# Substitutions in a nanobody against a UPF0033 domain-containing protein

The target is a UPF0033 domain-containing protein from Pseudomonadota: MADSPEIAHFLDISNDICPMTFVKTKLFLERLDAGALLDVRLKGPEPLNNVPRSVRDHGHEILSLAPEDPARPETDAPHRLVIRKTA

The starting nanobody, numbered sequentially along its chain: QLQLVESGGGLVQAGGSLRLSCTASGFGWAMGWFRQGPGKEREFVASILVSPGYTNYADSVKGRFTISRDNAKNTLYLQMNSLKSEDTAVYYCAAVEPNYGVYLRFPGGYTYWGKGTRVTVSS

All structures and binding outcomes here are computed predictions, with no experimental measurements behind them.

## Leucine in place of Arg105

The binder's Arg105, in CDR3, rests against target Glu6. Before leucine goes on the order sheet, is it predicted to hurt binding?

Yes, predicted binding suffers badly, and the starting design stays. The variant has no reliable pose. Losing a positive charge beside an acidic target loop may be the cause.

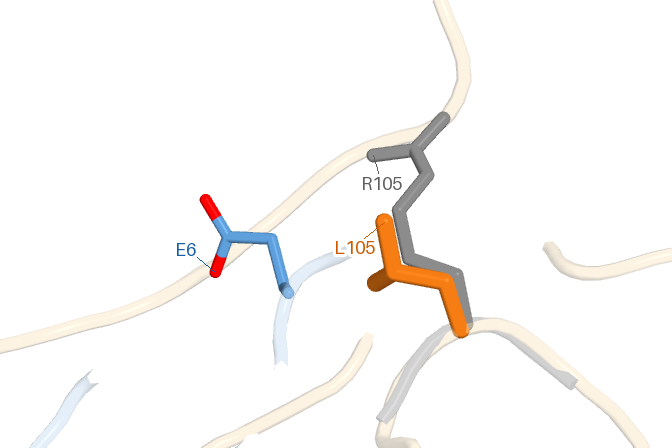
Leucine (orange) in place of Arg105 (gray), overlaid on the earlier pose, with target Glu6 (blue). These views use one predicted model apiece and draw its polar contacts as dashes; the text counts only contacts that most of the models share.

## Threonine in place of Val50

The binder's Val50, in CDR2, makes no consistent target contact. What is the verdict on threonine?

Beneficial in the prediction, so Thr50 is carried forward. It grazes target Arg80, while binder Asn99 and Gly101 lose their backbone hydrogen bonds to target Phe10 and Ala8. These contacts do not explain the gain, though a neutral hydroxyl may suit the charged surroundings.

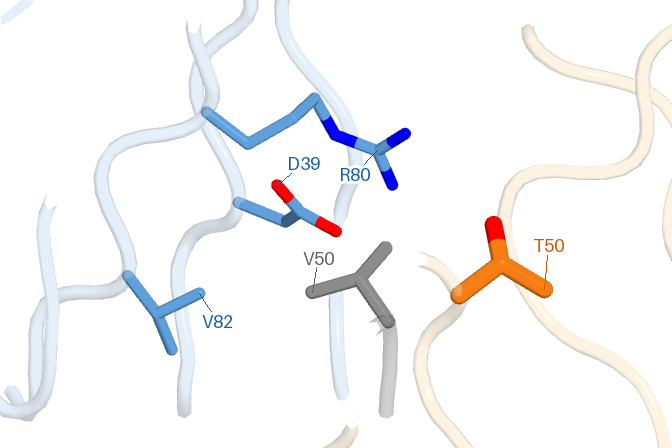
Threonine in place of Val50, with target Asp39, Arg80 and Val82.

## Tryptophan in place of Leu104

The binder's Leu104 pairs its backbone with that of target Glu6 and lies against target Ala8. Could tryptophan give a tighter hold?

No, the predicted hold is far looser, and leucine stays. No convincing complex emerges, perhaps because the bulky ring cannot fit where the two backbones meet.

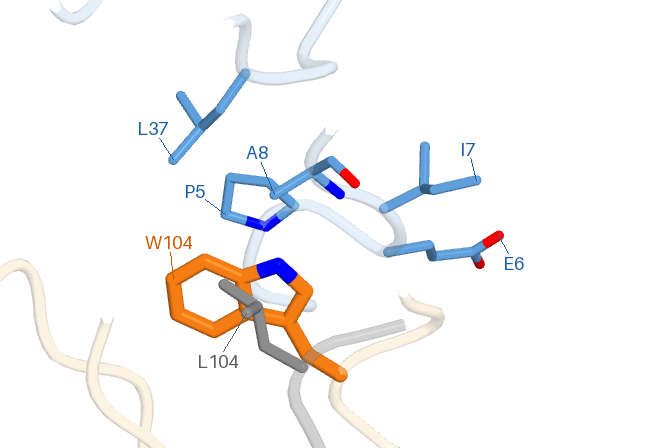
Tryptophan in place of Leu104, with target Glu6, Ala8 and Leu37.

## Leucine in place of Arg105, with Thr50 present

In the best design so far, Arg105 only brushes target Asp3. If it became leucine, would binding suffer?

Yes, modelled binding would suffer greatly, so arginine remains. The variant cannot be placed with confidence. Even with little direct contact, arginine may supply attraction to nearby acidic groups.

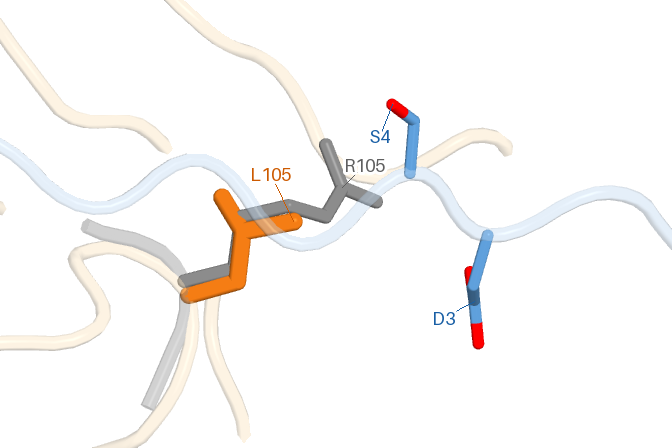
Leucine in place of Arg105, overlaid on the earlier pose, with target Asp3 and Ser4.

## Threonine in place of Pro98

The binder's Pro98, in CDR3, sits against target Phe10. Will the target be bound less tightly with threonine here?

Yes, far less tightly by prediction, and proline is kept. No dependable pose remains. Proline probably both stiffens the loop and offers the aromatic ring a nonpolar surface.

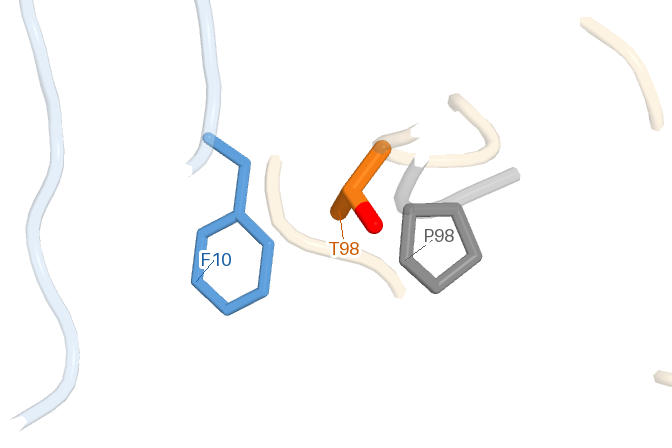
Threonine in place of Pro98, overlaid on the earlier pose, with target Phe10.

## Aspartate in place of Thr50

The binder's Thr50 lightly contacts target Arg80. Before an aspartate variant is ordered, should we expect it to hurt binding?

Yes, computed binding suffers, and threonine stays. Aspartate forms a salt bridge with target Arg80 but also lies close to target Asp39. Repulsion between the acids likely outweighs the new attraction.

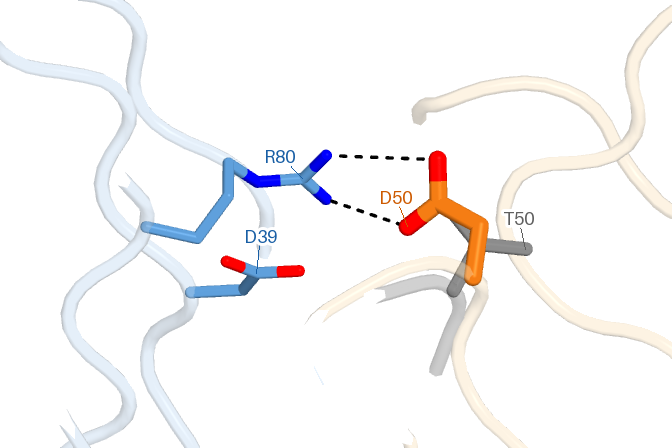
Aspartate in place of Thr50, with target Asp39 and Arg80.

## Leucine in place of Gly101

The binder's Gly101, in CDR3, skims target Ala8 and His9. What is the verdict on leucine?

Detrimental to predicted binding, so glycine remains. Leucine packs against target His9. Binder Tyr100 gains a backbone hydrogen bond to that histidine, binder Val102 gains packing on target Ala8, and binder Tyr54 loses packing on target Glu6. The added contacts may come at the cost of a loop shape that glycine permits.

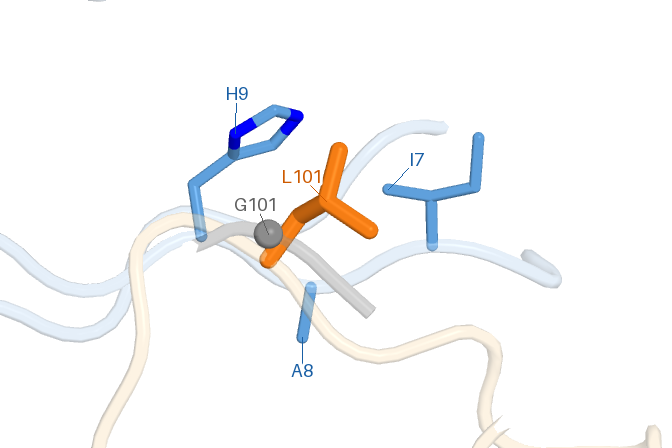
Leucine in place of Gly101, with target Ile7, Ala8 and His9.

## Phenylalanine in place of Leu49

The binder's Leu49 makes glancing contact with Ala8, Leu37, Asp39 and Val82 on the target's strands. Could phenylalanine tighten the hold?

No, the modelled hold is much looser, and leucine is retained. The variant finds no trustworthy pose. Light contact need not mean spare room, and a rigid ring may crowd this site.

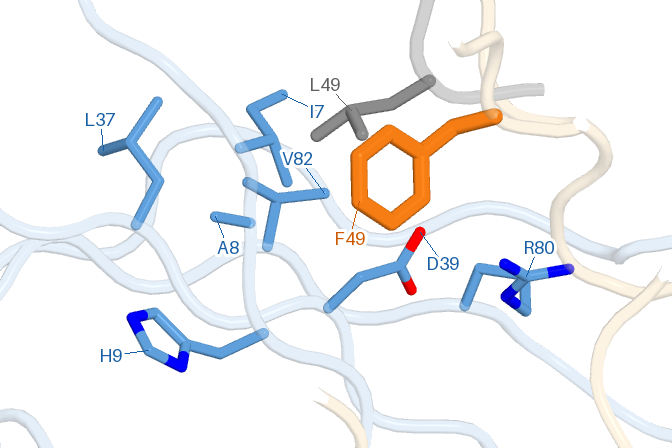
Phenylalanine in place of Leu49, with target Ala8, Leu37, Asp39 and Val82.

## Arginine in place of Trp29

The binder's Trp29, in CDR1, covers target Ala8, His9, Phe10 and Asp39 and has a backbone hydrogen bond to target Arg80. If arginine replaced it, would binding suffer?

Yes, predicted binding would suffer severely, so tryptophan stays. The binder's placement becomes uncertain. Arginine could in principle pair with target Asp39, but it probably cannot replace the broad aromatic surface.

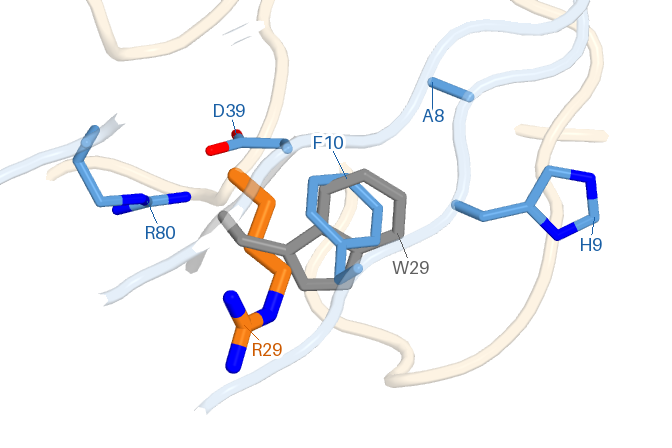
Arginine in place of Trp29, with target Ala8, His9, Phe10, Asp39 and Arg80.

## Phenylalanine in place of Trp29

The binder's Trp29 still covers that patch and bonds to target Arg80. Will the target be bound less tightly after a change to phenylalanine?

Yes, less tightly in the model, and tryptophan is kept. Phenylalanine packs against the same residues, but the bond to Arg80 disappears, as does binder Tyr54's packing on target Glu6. The smaller ring seems to do only part of tryptophan's job.

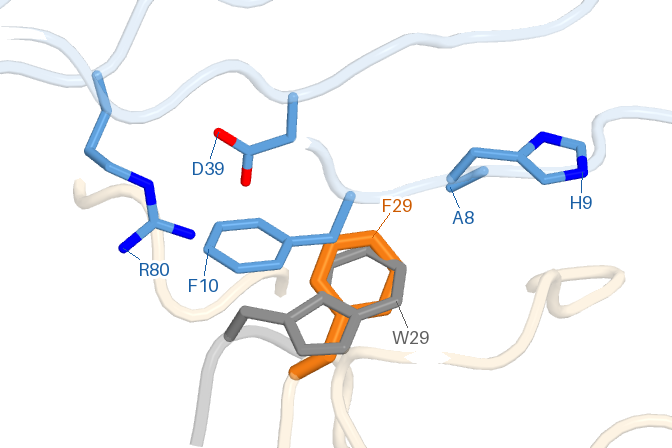
Phenylalanine in place of Trp29, with target Ala8, His9, Phe10, Asp39 and Arg80.

## Arginine in place of Phe27

The binder's Phe27, in CDR1, leans on target Phe10. Before arginine goes on the order sheet, does it hurt predicted binding?

No, it is predicted to be essentially neutral, and the best design so far keeps phenylalanine. Arginine just reaches target Glu68. Binder Ser51 gains a backbone hydrogen bond to target Arg80, binder Pro52 packs there too, and binder Asn99 regains its backbone bond with target Phe10. These gains may offset the lost aromatic contact.

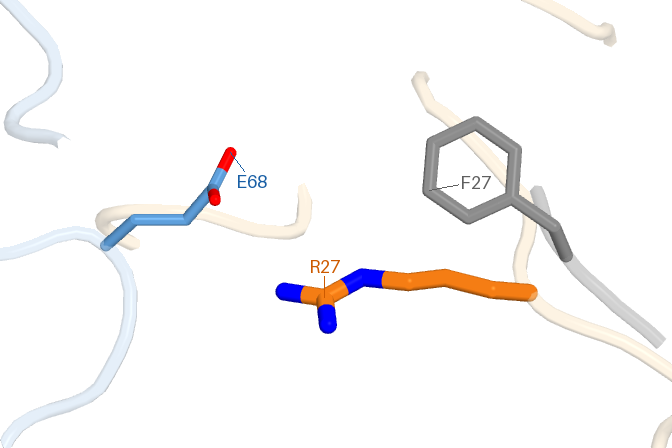
Arginine in place of Phe27, with the old binder overlaid on the new pose and target Glu68 shown.

## Alanine in place of Pro52

The binder's Pro52, in CDR2, rests on target Ser64 and Ala66. What is the verdict on alanine?

Beneficial to computed binding, so Ala52 joins Thr50. Alanine packs against target Arg80, while binder Tyr54 trades packing on target Glu6 for target Val82. A smaller, less constrained residue may let the loop settle better onto the strands.

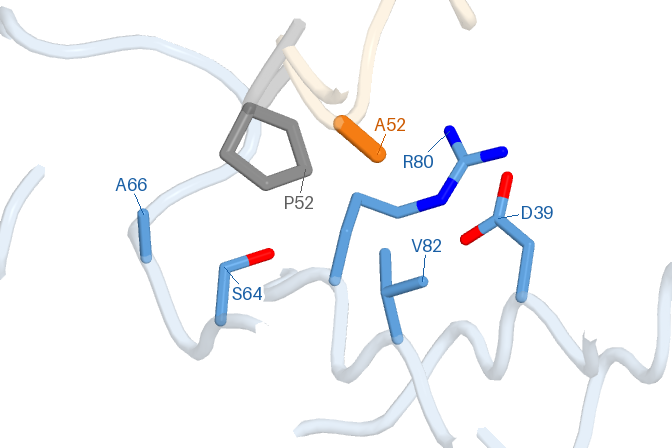
Alanine in place of Pro52, with target Ser64, Ala66, Arg80 and Val82.

## Lysine in place of Leu49

The binder's Leu49 now only grazes target Asp39. Could lysine give a tighter hold?

No, a far looser hold is predicted, and leucine stays. There is no credible pose to inspect. Burying a charge beside nonpolar target Val82 may cost more than pairing with Asp39 could repay.

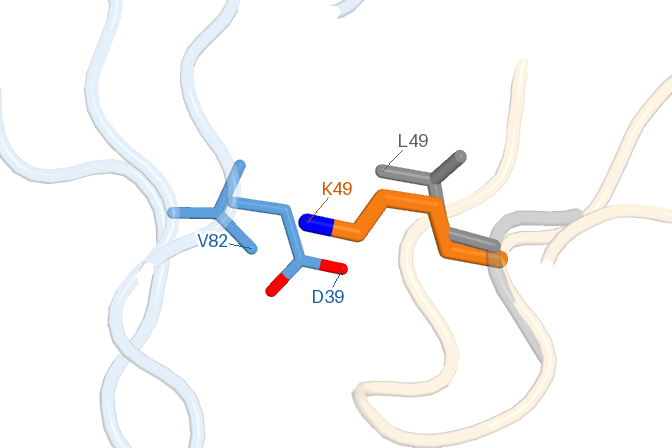
Lysine in place of Leu49, overlaid on the earlier pose, with target Asp39 and Val82.

## Arginine in place of Tyr54

The binder's Tyr54 hydrogen-bonds to target Glu6 and Arg84 and lies across target Leu37, Leu63 and Val82. If it became arginine, would binding suffer?

Yes, modelled binding would suffer greatly, so tyrosine remains. Arginine forms a salt bridge with target Glu6 but keeps only Leu63 of the nonpolar patch. Binder Leu104 loses its backbone bond to target Glu6. These losses likely outweigh both the salt bridge and the end of a close approach between binder Asp59 and target Asp3.

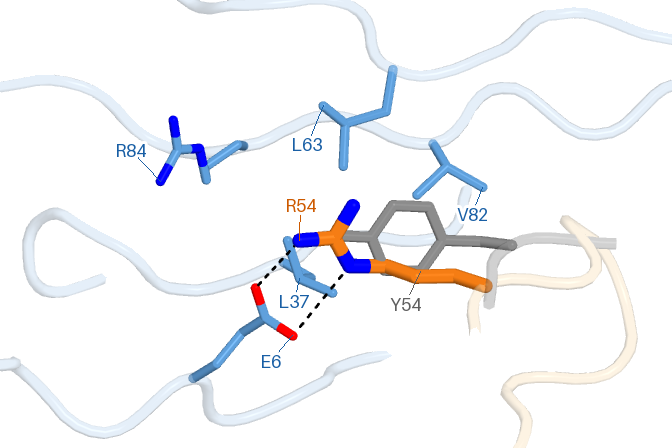
Arginine in place of Tyr54, with target Glu6, Leu37, Leu63, Val82 and Arg84.

## Alanine in place of Tyr103

The binder's Tyr103, in CDR3, lies against target Pro5 and Ile7. Will the target be bound less tightly with alanine here?

No, more tightly by prediction, and Ala103 is carried forward. Alanine only brushes target Glu6 and Ile7, and binder Tyr54 loses its hydrogen bond to target Arg84. The contacts do not account for the improvement, though less bulk may ease the loop's fit.

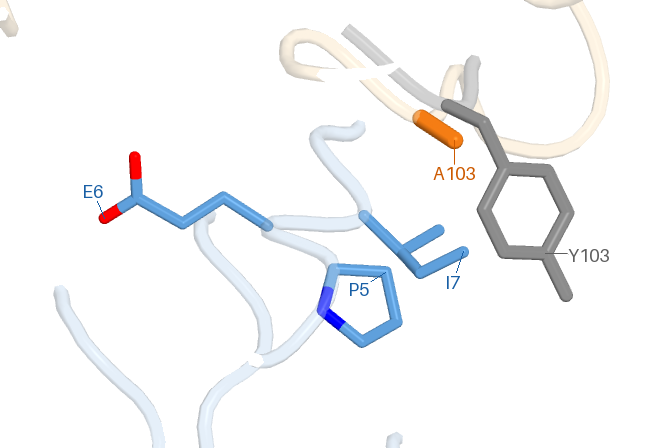
Alanine in place of Tyr103, with target Pro5, Glu6 and Ile7.

## Leucine in place of Arg105, with Thr50, Ala52 and Ala103 present

In the best design so far, Arg105 packs against target Glu6. Before leucine is ordered in this setting, is it expected to hurt binding?

Yes, predicted binding suffers badly, and arginine stays. Leucine keeps the packing, and binder Tyr54 even gains a hydrogen bond to target Glu6. This points to the missing charge as the likely problem.

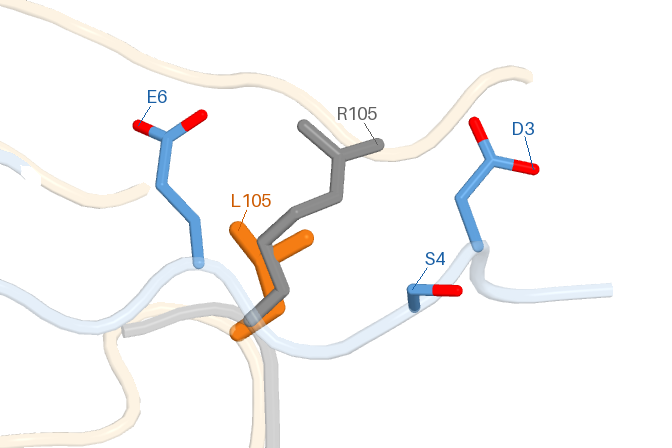
Leucine in place of Arg105, with target Asp3, Ser4 and Glu6.

## Leucine in place of Gly101, with Thr50, Ala52 and Ala103 present

The binder's Gly101 now lightly touches target Ile7, Ala8 and His9. What is the verdict on leucine here?

Strongly detrimental in the model, so glycine is kept. Leucine again packs against target His9, and binder Tyr54 gains hydrogen bonds to target Glu6 and Arg84. These contacts leave the loss unexplained, but the loop may need glycine's backbone freedom.

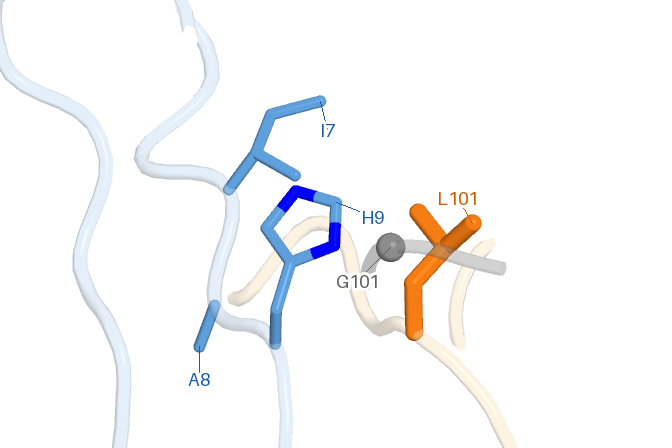
Leucine in place of Gly101, with target Ile7, Ala8 and His9.

## Valine in place of Ala52

The binder's Ala52 sits against target Arg80. Could valine give the binder a tighter hold?

No, the computed hold is far looser, and alanine stays. Valine packs against target Ser64 and Val82 instead, and binder Tyr54 loses its own packing on Val82. Hydrogen bonds form from binder Ser51 to target Asp39 and from Tyr54 to target Glu6 and Arg84. The branched side chain may displace the tyrosine ring at a cost these bonds cannot cover.

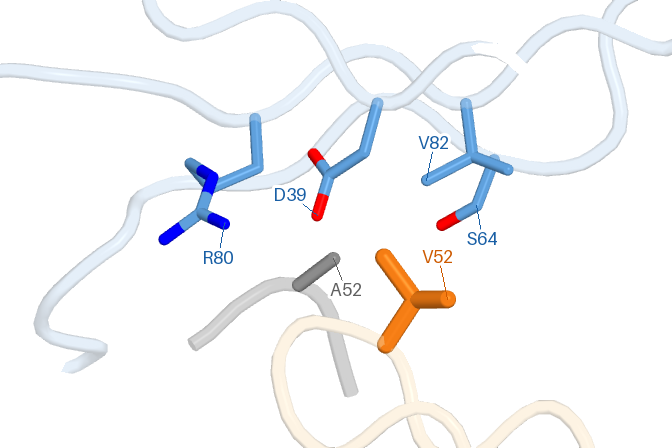
Valine in place of Ala52, with target Asp39, Ser64, Arg80 and Val82.

## The design with Thr50, Ala52 and Ala103

The best design overall has threonine in place of Val50 and alanine in place of both Pro52 and Tyr103. It is predicted to bind far better than the start, with a confidently modelled interface.

Its sequence: QLQLVESGGGLVQAGGSLRLSCTASGFGWAMGWFRQGPGKEREFVASILTSAGYTNYADSVKGRFTISRDNAKNTLYLQMNSLKSEDTAVYYCAAVEPNYGVALRFPGGYTYWGKGTRVTVSS

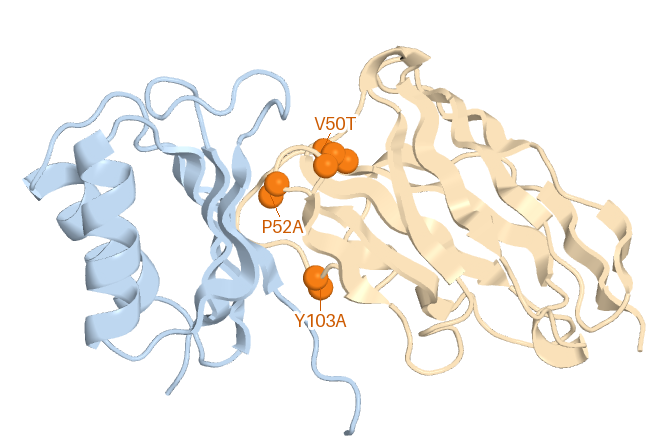
The final complex, with the target pale blue, the binder pale orange and the substituted side chains as orange spheres.

## What this target wants from a binder

The predictions favor aromatic and nonpolar cover for the target's strands. Binder Trp29 spans target Ala8, His9 and Phe10 and hydrogen-bonds to Asp39, while binder Pro98 also rests on Phe10. Binder Tyr54 covers target Leu37, Leu63 and Val82, and binder Leu49 fits against target Asp39 and Val82.

Near the target's N-terminus, they favor backbone pairing of binder Val102 and Leu104 with target Ala8 and Glu6. That glutamate also takes a hydrogen bond from binder Asn56 and lies against the positive binder Arg105.

Elsewhere on the binder, they favor small residues: neutral, polar threonine at 50, alanine at 52 and 103, and glycine at 101. Position 27 tolerates arginine.

The predictions argue against large rings at binder positions 49 and 104, added charges at 29, 49, 50 and 54, and more bulk at 52 and 101. They also disfavor a smaller ring at 29, threonine at 98 and leucine at 105. On this surface, they favor preserving a close fit over adding a salt bridge or hydrogen bond at its expense.